# Fitting a nanobody to a DUF3006 domain-containing protein

This site on a DUF3006 domain-containing protein mixes acidic side chains with arginines and exposed hydrophobic groups. Covering a hydrophobic group is usually favorable, but covering a charge strips away water that the binder must replace with suitable partners. A nanobody has to manage both across neighboring strands, loops and a helix.

Target sequence: METYRVLRIEEQLYGCEELPEGQPVLCDVLLENAAGERRVLPYPDAELTALDINEGDTIALTDHKLSKVK

Starting nanobody: EVQLVESGGGVVQPGGSLRLSCAASGFIFDYHSMYWYRQAAGIERELIASISITGKTHYVDSVKGRFTISRDNSENTMYLQMNSLRAEDTGLYYCARRAGSGRSRGAGDAYWGQGTLVTVSS

In silico complex, binder last:
Amino acid sequence: METYRVLRIEEQLYGCEELPEGQPVLCDVLLENAAGERRVLPYPDAELTALDINEGDTIALTDHKLSKVK
Amino acid sequence: EVQLVESGGGVVQPGGSLRLSCAASGFIFDYHSMYWYRQAAGIERELIASISITGKTHYVDSVKGRFTISRDNSENTMYLQMNSLRAEDTGLYYCARRAGSGRSRGAGDAYWGQGTLVTVSS
């Protein structure tokens, strides 16, 4: 299990309220680990909302899934 | 300070091509999605194309197949290649970066350039 800080979350379709048919709204999640290494993880916006993951949070990444660390 | 400077606009005949550039400074370009908007006279500024941090692109239907957005992260520059131009493409073209939340329902302020004018006329 590796932990990260969430530095930025950006929707891939800025300003568009209509979704492509059958496609979830994806966000690019910019993450930074304790060593200062950064990566970008595409992640569904609905899942980020359901997990209450926001910029500034600490999260864990396991098998491409995020979870909030308190 | 965040700065965005558009260039490459001009006068072109219908069916012609132009390539717009957006030179960015004052931020880590690689970590931000970038956007092209255009504004015709008497109309609200409209989003026409976007390119994500990972290079995924999206276009509105009116430009799809004719315009290509791209980015060169080593030069801190975004481009818009415009082909098969039509009179309705005339307008002021802006590049943009989000200033606040980038989430799907939380649209925020943006940083804008001055714009570069594209005129498509015979």

All structures here, and all verdicts on whether binding rises, falls or holds, are computed rather than measured. Numbering runs sequentially along each chain, without an antibody scheme. Target residues are always marked as such; the rest belong to the nanobody, whose binding loops are CDR1, CDR2 and CDR3. Each variant is built on and compared with the working design, the best so far.

## 1. H32P/G102E

With H32P/G102E in place, the binder is predicted to underperform the working design. Beforehand, H32 in CDR1 rests against target R8, and G102 in CDR3 hydrogen-bonds backbone to backbone with target E11. The variant cannot be placed reliably, so its contacts are unknown. Adding proline and removing glycine both restrict the backbone, which may distort these loops.

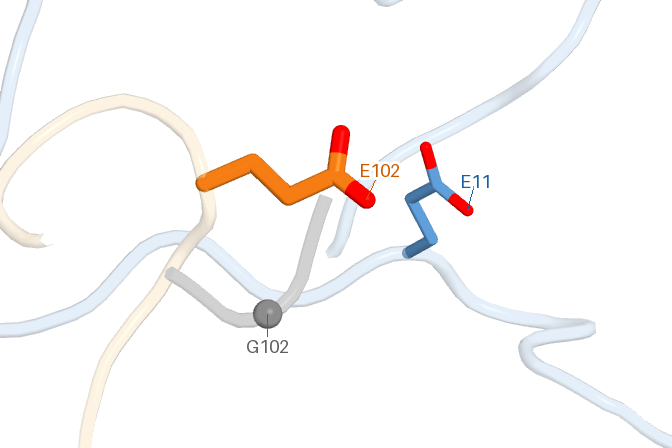
G102E near target E11, with the old binder overlaid on the new pose, the old residue in gray, the new in orange and the target's in blue. In every panel, a dashed line is a polar contact in that particular model; the text follows the consensus of the predictions, so the two can differ.

## 2. Y31S/I53A

If we introduce Y31S/I53A, we can expect looser binding. Y31 in CDR1 covers target L30 and R38, while I53 in CDR2 lies against target D28 and V40 and makes a backbone hydrogen bond to that aspartate. No dependable pose emerges afterward. Both replacements are smaller, so lost packing is a plausible cause.

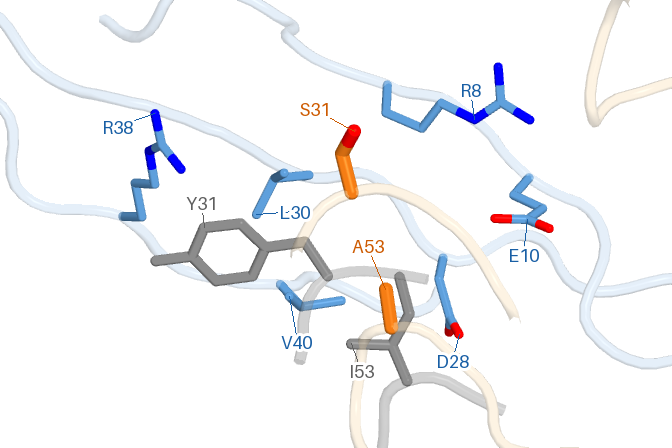
Y31S/I53A with target R8, E10, D28, L30, R38 and V40.

## 3. H58T/R98F/R103M

For this target, H58T/R98F/R103M is computed to be unfavorable. H58 in CDR2 originally contacts target L13. In CDR3, R98 pairs with target E11 and leans on target Y14, while R103 lies against target I9, forms a salt bridge with target D45 and hydrogen-bonds to target T49. The new arrangement is uncertain, but neutral side chains cannot replace those salt bridges.

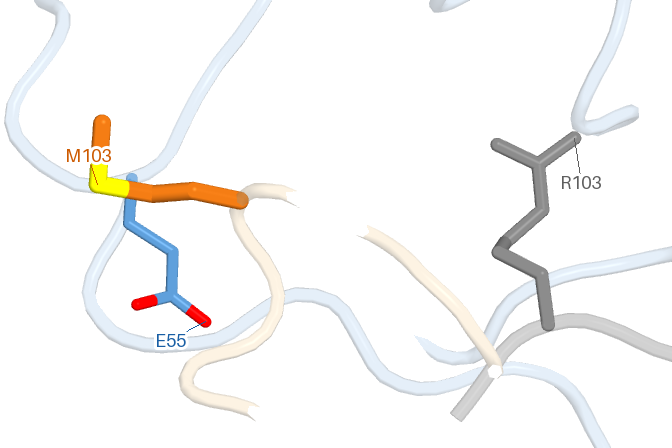
R103M and target E55, with the old binder overlaid on the new pose.

## 4. H32Q/I53R/H58R

The H32Q/I53R/H58R variant is expected to bind less tightly than the working design. It replaces residues that touch target R8, D28, V40 and L13, and leaves no trustworthy pose to inspect. Simply adding arginines against an acidic target seems insufficient.

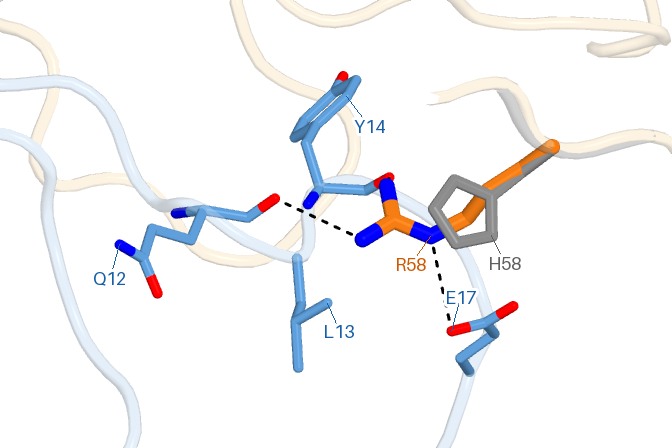
H58R with target Q12, L13, Y14 and E17, the old binder overlaid on the new pose.

## 5. S33Y/R105K

With S33Y/R105K, predicted affinity stays about where it was. In CDR1, tyrosine loses serine's side-chain hydrogen bond to target E10 but keeps the backbone one. It also lies against target E10, Q12 and D28 and hydrogen-bonds to the last, while I53 loses its packing there. Position 105 in CDR3 only grazes the target either way. Gains and losses may cancel, and the starting sequence remains the working design.

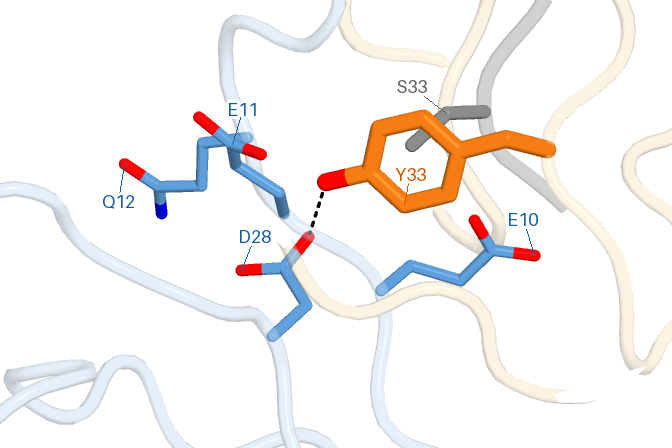
S33Y among target E10, E11, Q12 and D28.

## 6. Y31W/Y35L/R98K

With Y31W/Y35L/R98K in place, the modelled binder roughly matches the working design, which we keep. W31 covers target L7 and L30, where tyrosine covered target L30 and R38, and H32 gains a hydrogen bond to target R8. Positions 35 and 98 both give up target Y14, and the salt bridge to target E11 disappears. Those contacts are either dispensable or offset by the gains.

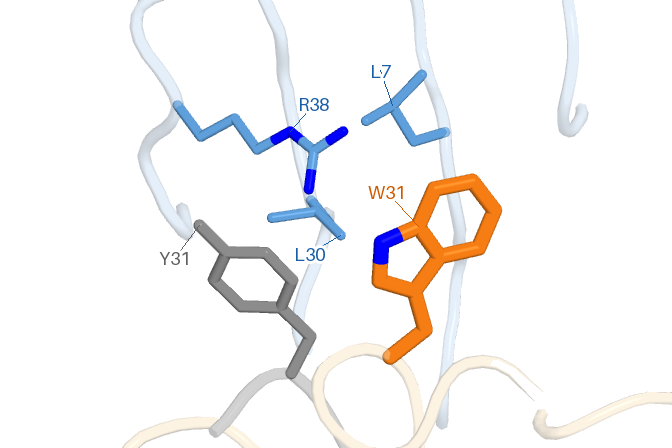
Y31W beside target L7, L30 and R38.

## 7. I28Y/K56N/R103L

Introducing I28Y/K56N/R103L gives looser predicted binding. I28 has no consistent target contact and K56 only brushes target Q12 and L26, whereas R103 bonds to target D45 and T49 on the helix. Leucine cannot make those polar interactions, so R103L is the leading suspect, although the variant's placement is too uncertain to check.

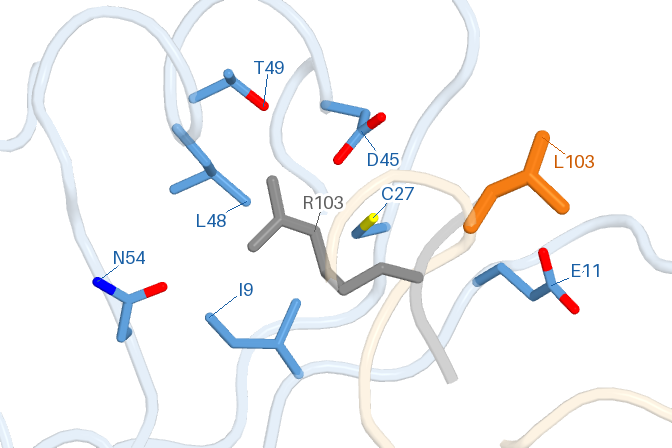
R103L with target I9, D45, L48, T49 and their neighbors.

## 8. S33A/H58A

The predicted effect of S33A/H58A is favorable. A33 gives up the side-chain hydrogen bond to target E10 and retains the backbone one. A58 sits against target C16 and E17, where histidine met target L13. Nearby, the Y59 backbone bonds to target E17, K56 reaches target Q12, and framework L47 meets target Y14.

A smaller residue at 58 may let this flank settle against the target loop, though neither mutation is tested alone. Both enter the working design.

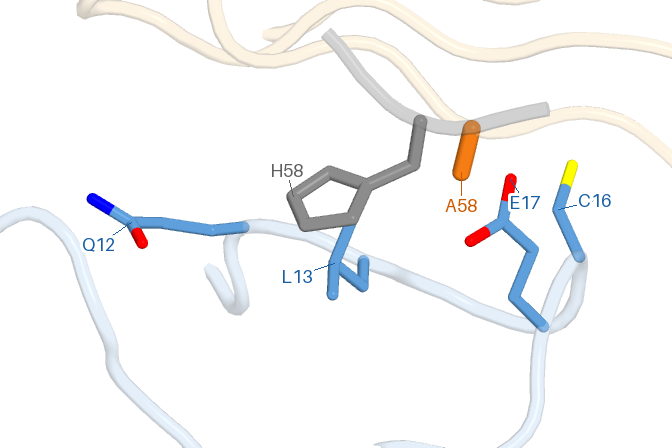
H58A with target Q12, L13, C16 and E17.

## 9. Y31W/S52A

The Y31W/S52A variant is expected to bind about as well as the working design, and is not adopted. Tryptophan again trades target R38 for target L7 while keeping target L30. In CDR2, alanine only skims target Q12, which S52 rested against, but I53 gains target R8 and T54 hydrogen-bonds to target D28. The contacts shift without evident net benefit.

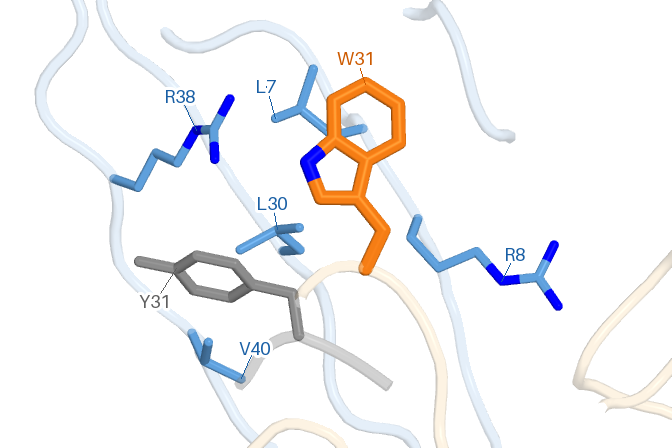
Y31W with target L7, R8, L30, R38 and V40.

## 10. Y31W/T54S/S104A

With Y31W/T54S/S104A, affinity is predicted to increase. This time W31 spans target L7, L30 and R38 together. In place of threonine's glancing contacts, S54 hydrogen-bonds to target D28 through backbone and side chain, and S52 joins in. Position 104 in CDR3 goes from brushing target Y14 to making a backbone hydrogen bond with target E11.

Earlier variants containing W31 bring no net gain, which suggests that the other mutations, or the combination, matter. Small hydroxyl groups are well suited to replacing water around a carboxylate. All three mutations are carried forward.

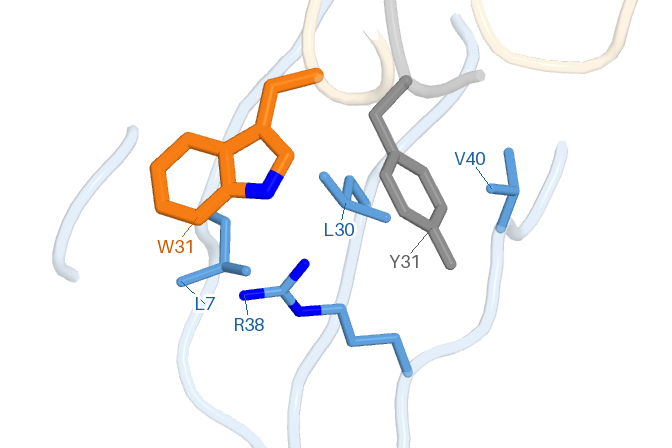
Y31W against target L7, L30, R38 and V40.

## 11. I53L/R98V

With I53L/R98V in place, the binder is predicted to fall far below the working design. L53 still touches target R8, E10 and D28 but loses the backbone hydrogen bond to the aspartate. V98 keeps contact with target Y14 but lacks the hydrogen bond that R98 makes to it in the working design. Altered branching at 53 or lost charge at 98, which lysine preserved in variant 6, may contribute, but the contacts do not fully explain so large a drop.

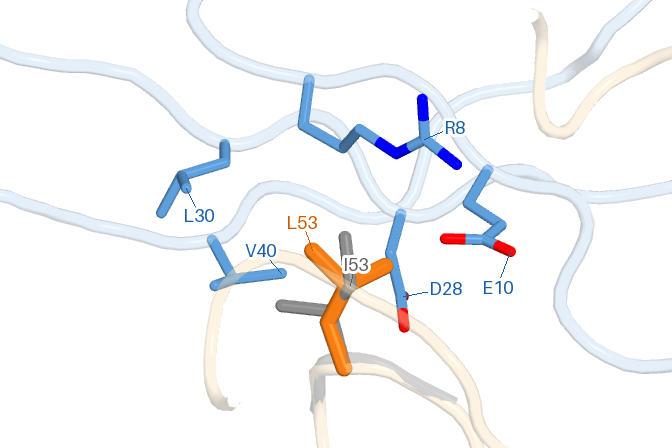
I53L among target R8, E10, D28, L30 and V40.

## 12. H32D/R103Y

If we introduce H32D/R103Y, the prediction is looser binding. D32 turns histidine's packing against target R8 into a salt bridge. Y103, however, merely grazes target E11, abandoning arginine's contacts with target I9, D45, T49 and the backbone of target I53. G100 and G102 lose their backbone bonds to target R8 and E11, respectively, and R97 ends up near the like charge of target R8. Disruption of CDR3 probably outweighs the new ion pairing.

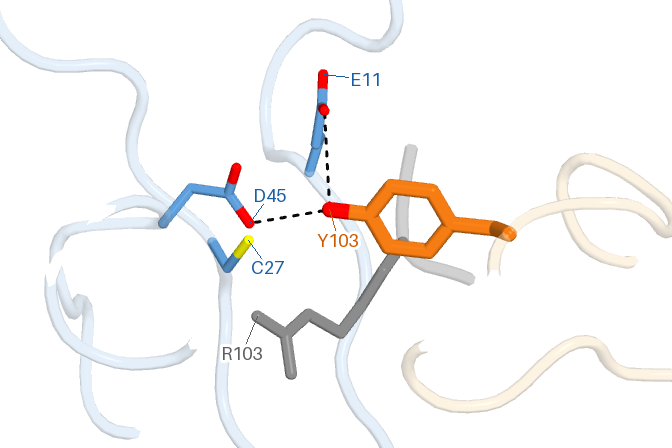
R103Y with target E11, C27 and D45, the old binder overlaid on the new pose.

## 13. H32Y/R103F

H32Y/R103F is computed to be unfavorable. Y32 still lies against target R8 and F103 against target I9, but arginine's salt bridge and hydrogen bonds vanish. The G100 backbone bond and some I53 packing also go. Together with the methionine, leucine and tyrosine variants, this suggests that bulk at 103 cannot stand in for arginine's charged tip.

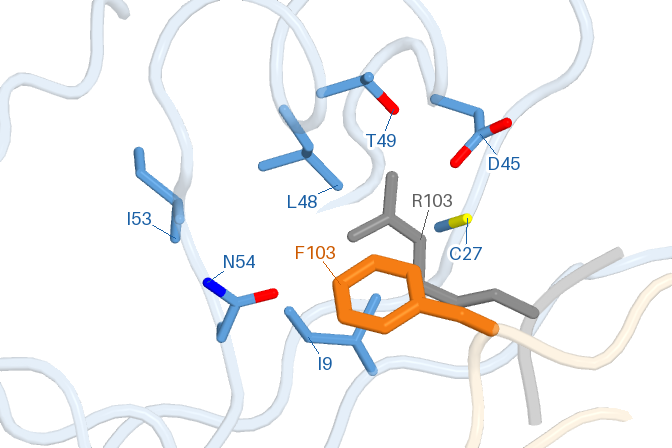
R103F with target I9, D45, L48, T49 and surrounding residues.

## 14. W31I/A107G

The W31I/A107G variant is expected to bind less tightly than the working design. Isoleucine holds only target L30, losing target L7 and R38, presumably because it lacks the ring's reach. A107 in CDR3 has just a faint contact with target Y14 to lose, although glycine could also make the loop floppier.

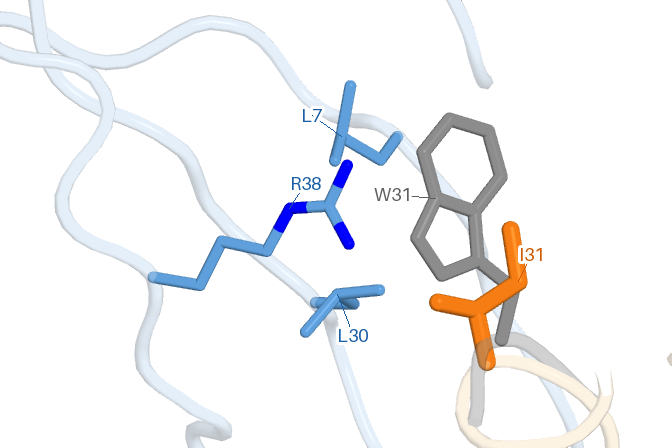
W31I beside target L7, L30 and R38.

## 15. G100D/R105G

With G100D/R105G, predicted affinity increases. The mutated CDR3 residues do not explain this directly: position 100 loses its backbone bond to target R8 and only skims target R8 and Y14, while position 105 loses a faint touch on target Y14.

Elsewhere, R98 forms a salt bridge with target E11, R103 reaches target L48, and K56 meets target L13, though I53 and A58 shed some packing. The loop may be settling into a shape that better presents those arginines. Both mutations are kept.

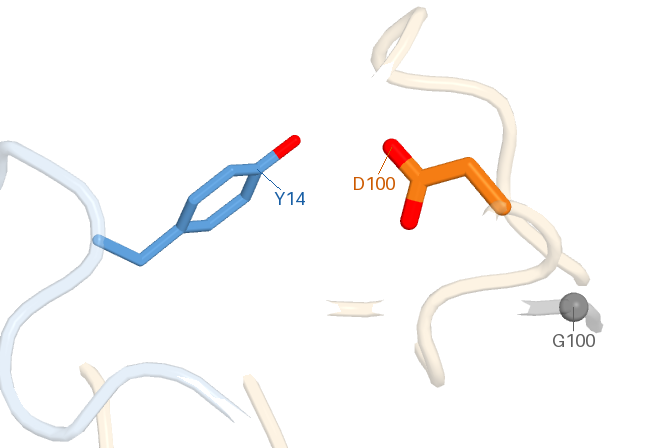
G100D near target Y14.

## 16. W31M/A33V/K56E

With W31M/A33V/K56E in place, the binder is predicted to underperform the working design by a wide margin. M31 keeps target L7 and L30 and adds a backbone bond to target R8, but loses target R38. E56 only brushes target Q12, where lysine lay against target Q12 and L13, and its negative charge may be unwelcome on this acidic surface.

V33 preserves alanine's contacts with target E10, yet hydrogen bonds from Y35 to target E10 and from S50 to the target L13 backbone disappear. Size at 33 is a doubtful explanation, since variant 5 tolerates tyrosine there.

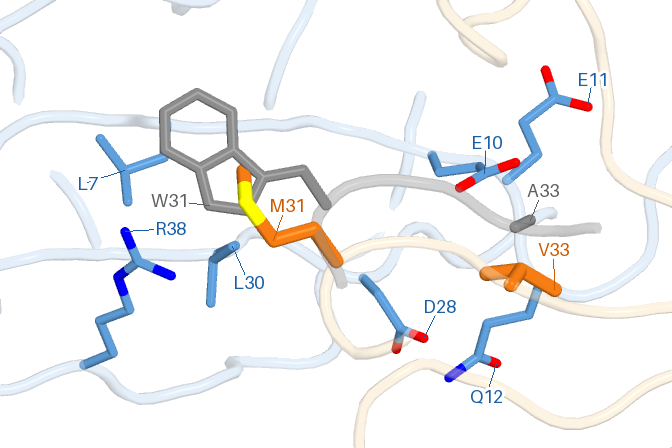
W31M/A33V with target L7, E10, E11, Q12, D28, L30 and R38.

## The resulting design

The best design is variant 15, which carries Y31W/S33A/T54S/H58A/G100D/S104A/R105G. It is predicted to bind far better than the starting nanobody, and its interface is modelled with confidence.

Final sequence: EVQLVESGGGVVQPGGSLRLSCAASGFIFDWHAMYWYRQAAGIERELIASISISGKTAYVDSVKGRFTISRDNSENTMYLQMNSLRAEDTGLYYCARRADSGRAGGAGDAYWGQGTLVTVSS

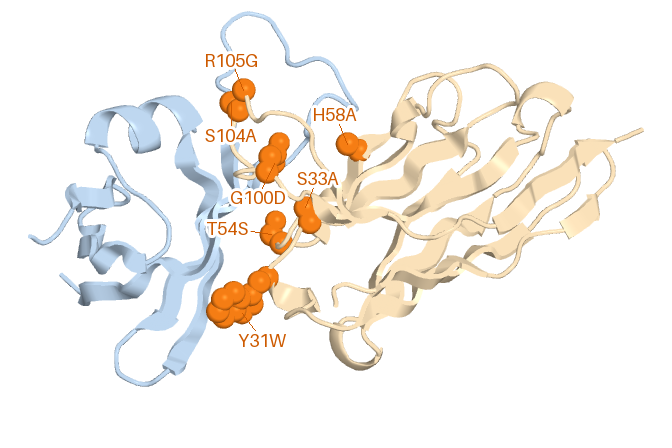
The final complex, with the target in pale blue, the binder in pale orange and side chains that differ from the start as orange spheres.

## What this target wants

Because mutations always come in groups, preferences at single positions remain inferences. In CDR1, the predictions favor a broad aromatic at 31 over target L7, L30 and R38, histidine at 32 against target R8, and a backbone bond from 33 to target E10, for which alanine suffices. In CDR2, they favor isoleucine at 53, flanked by serines that hydrogen-bond to target D28, with lysine at 56 and a small residue at 58 beside target C16 and E17.

In CDR3, they favor a positive residue at 98 near target E11 and Y14, glycine at 102 against the target strand, and especially arginine at 103, which joins packing on target I9 and L48 to polar bonds with target D45 and T49. D100, A104 and G105 may support that arrangement. The predictions argue against hydrophobic replacements at 98 or 103, losing the ring at 31, replacing H32 or I53, and trading established hydrogen bonds for one attractive new contact.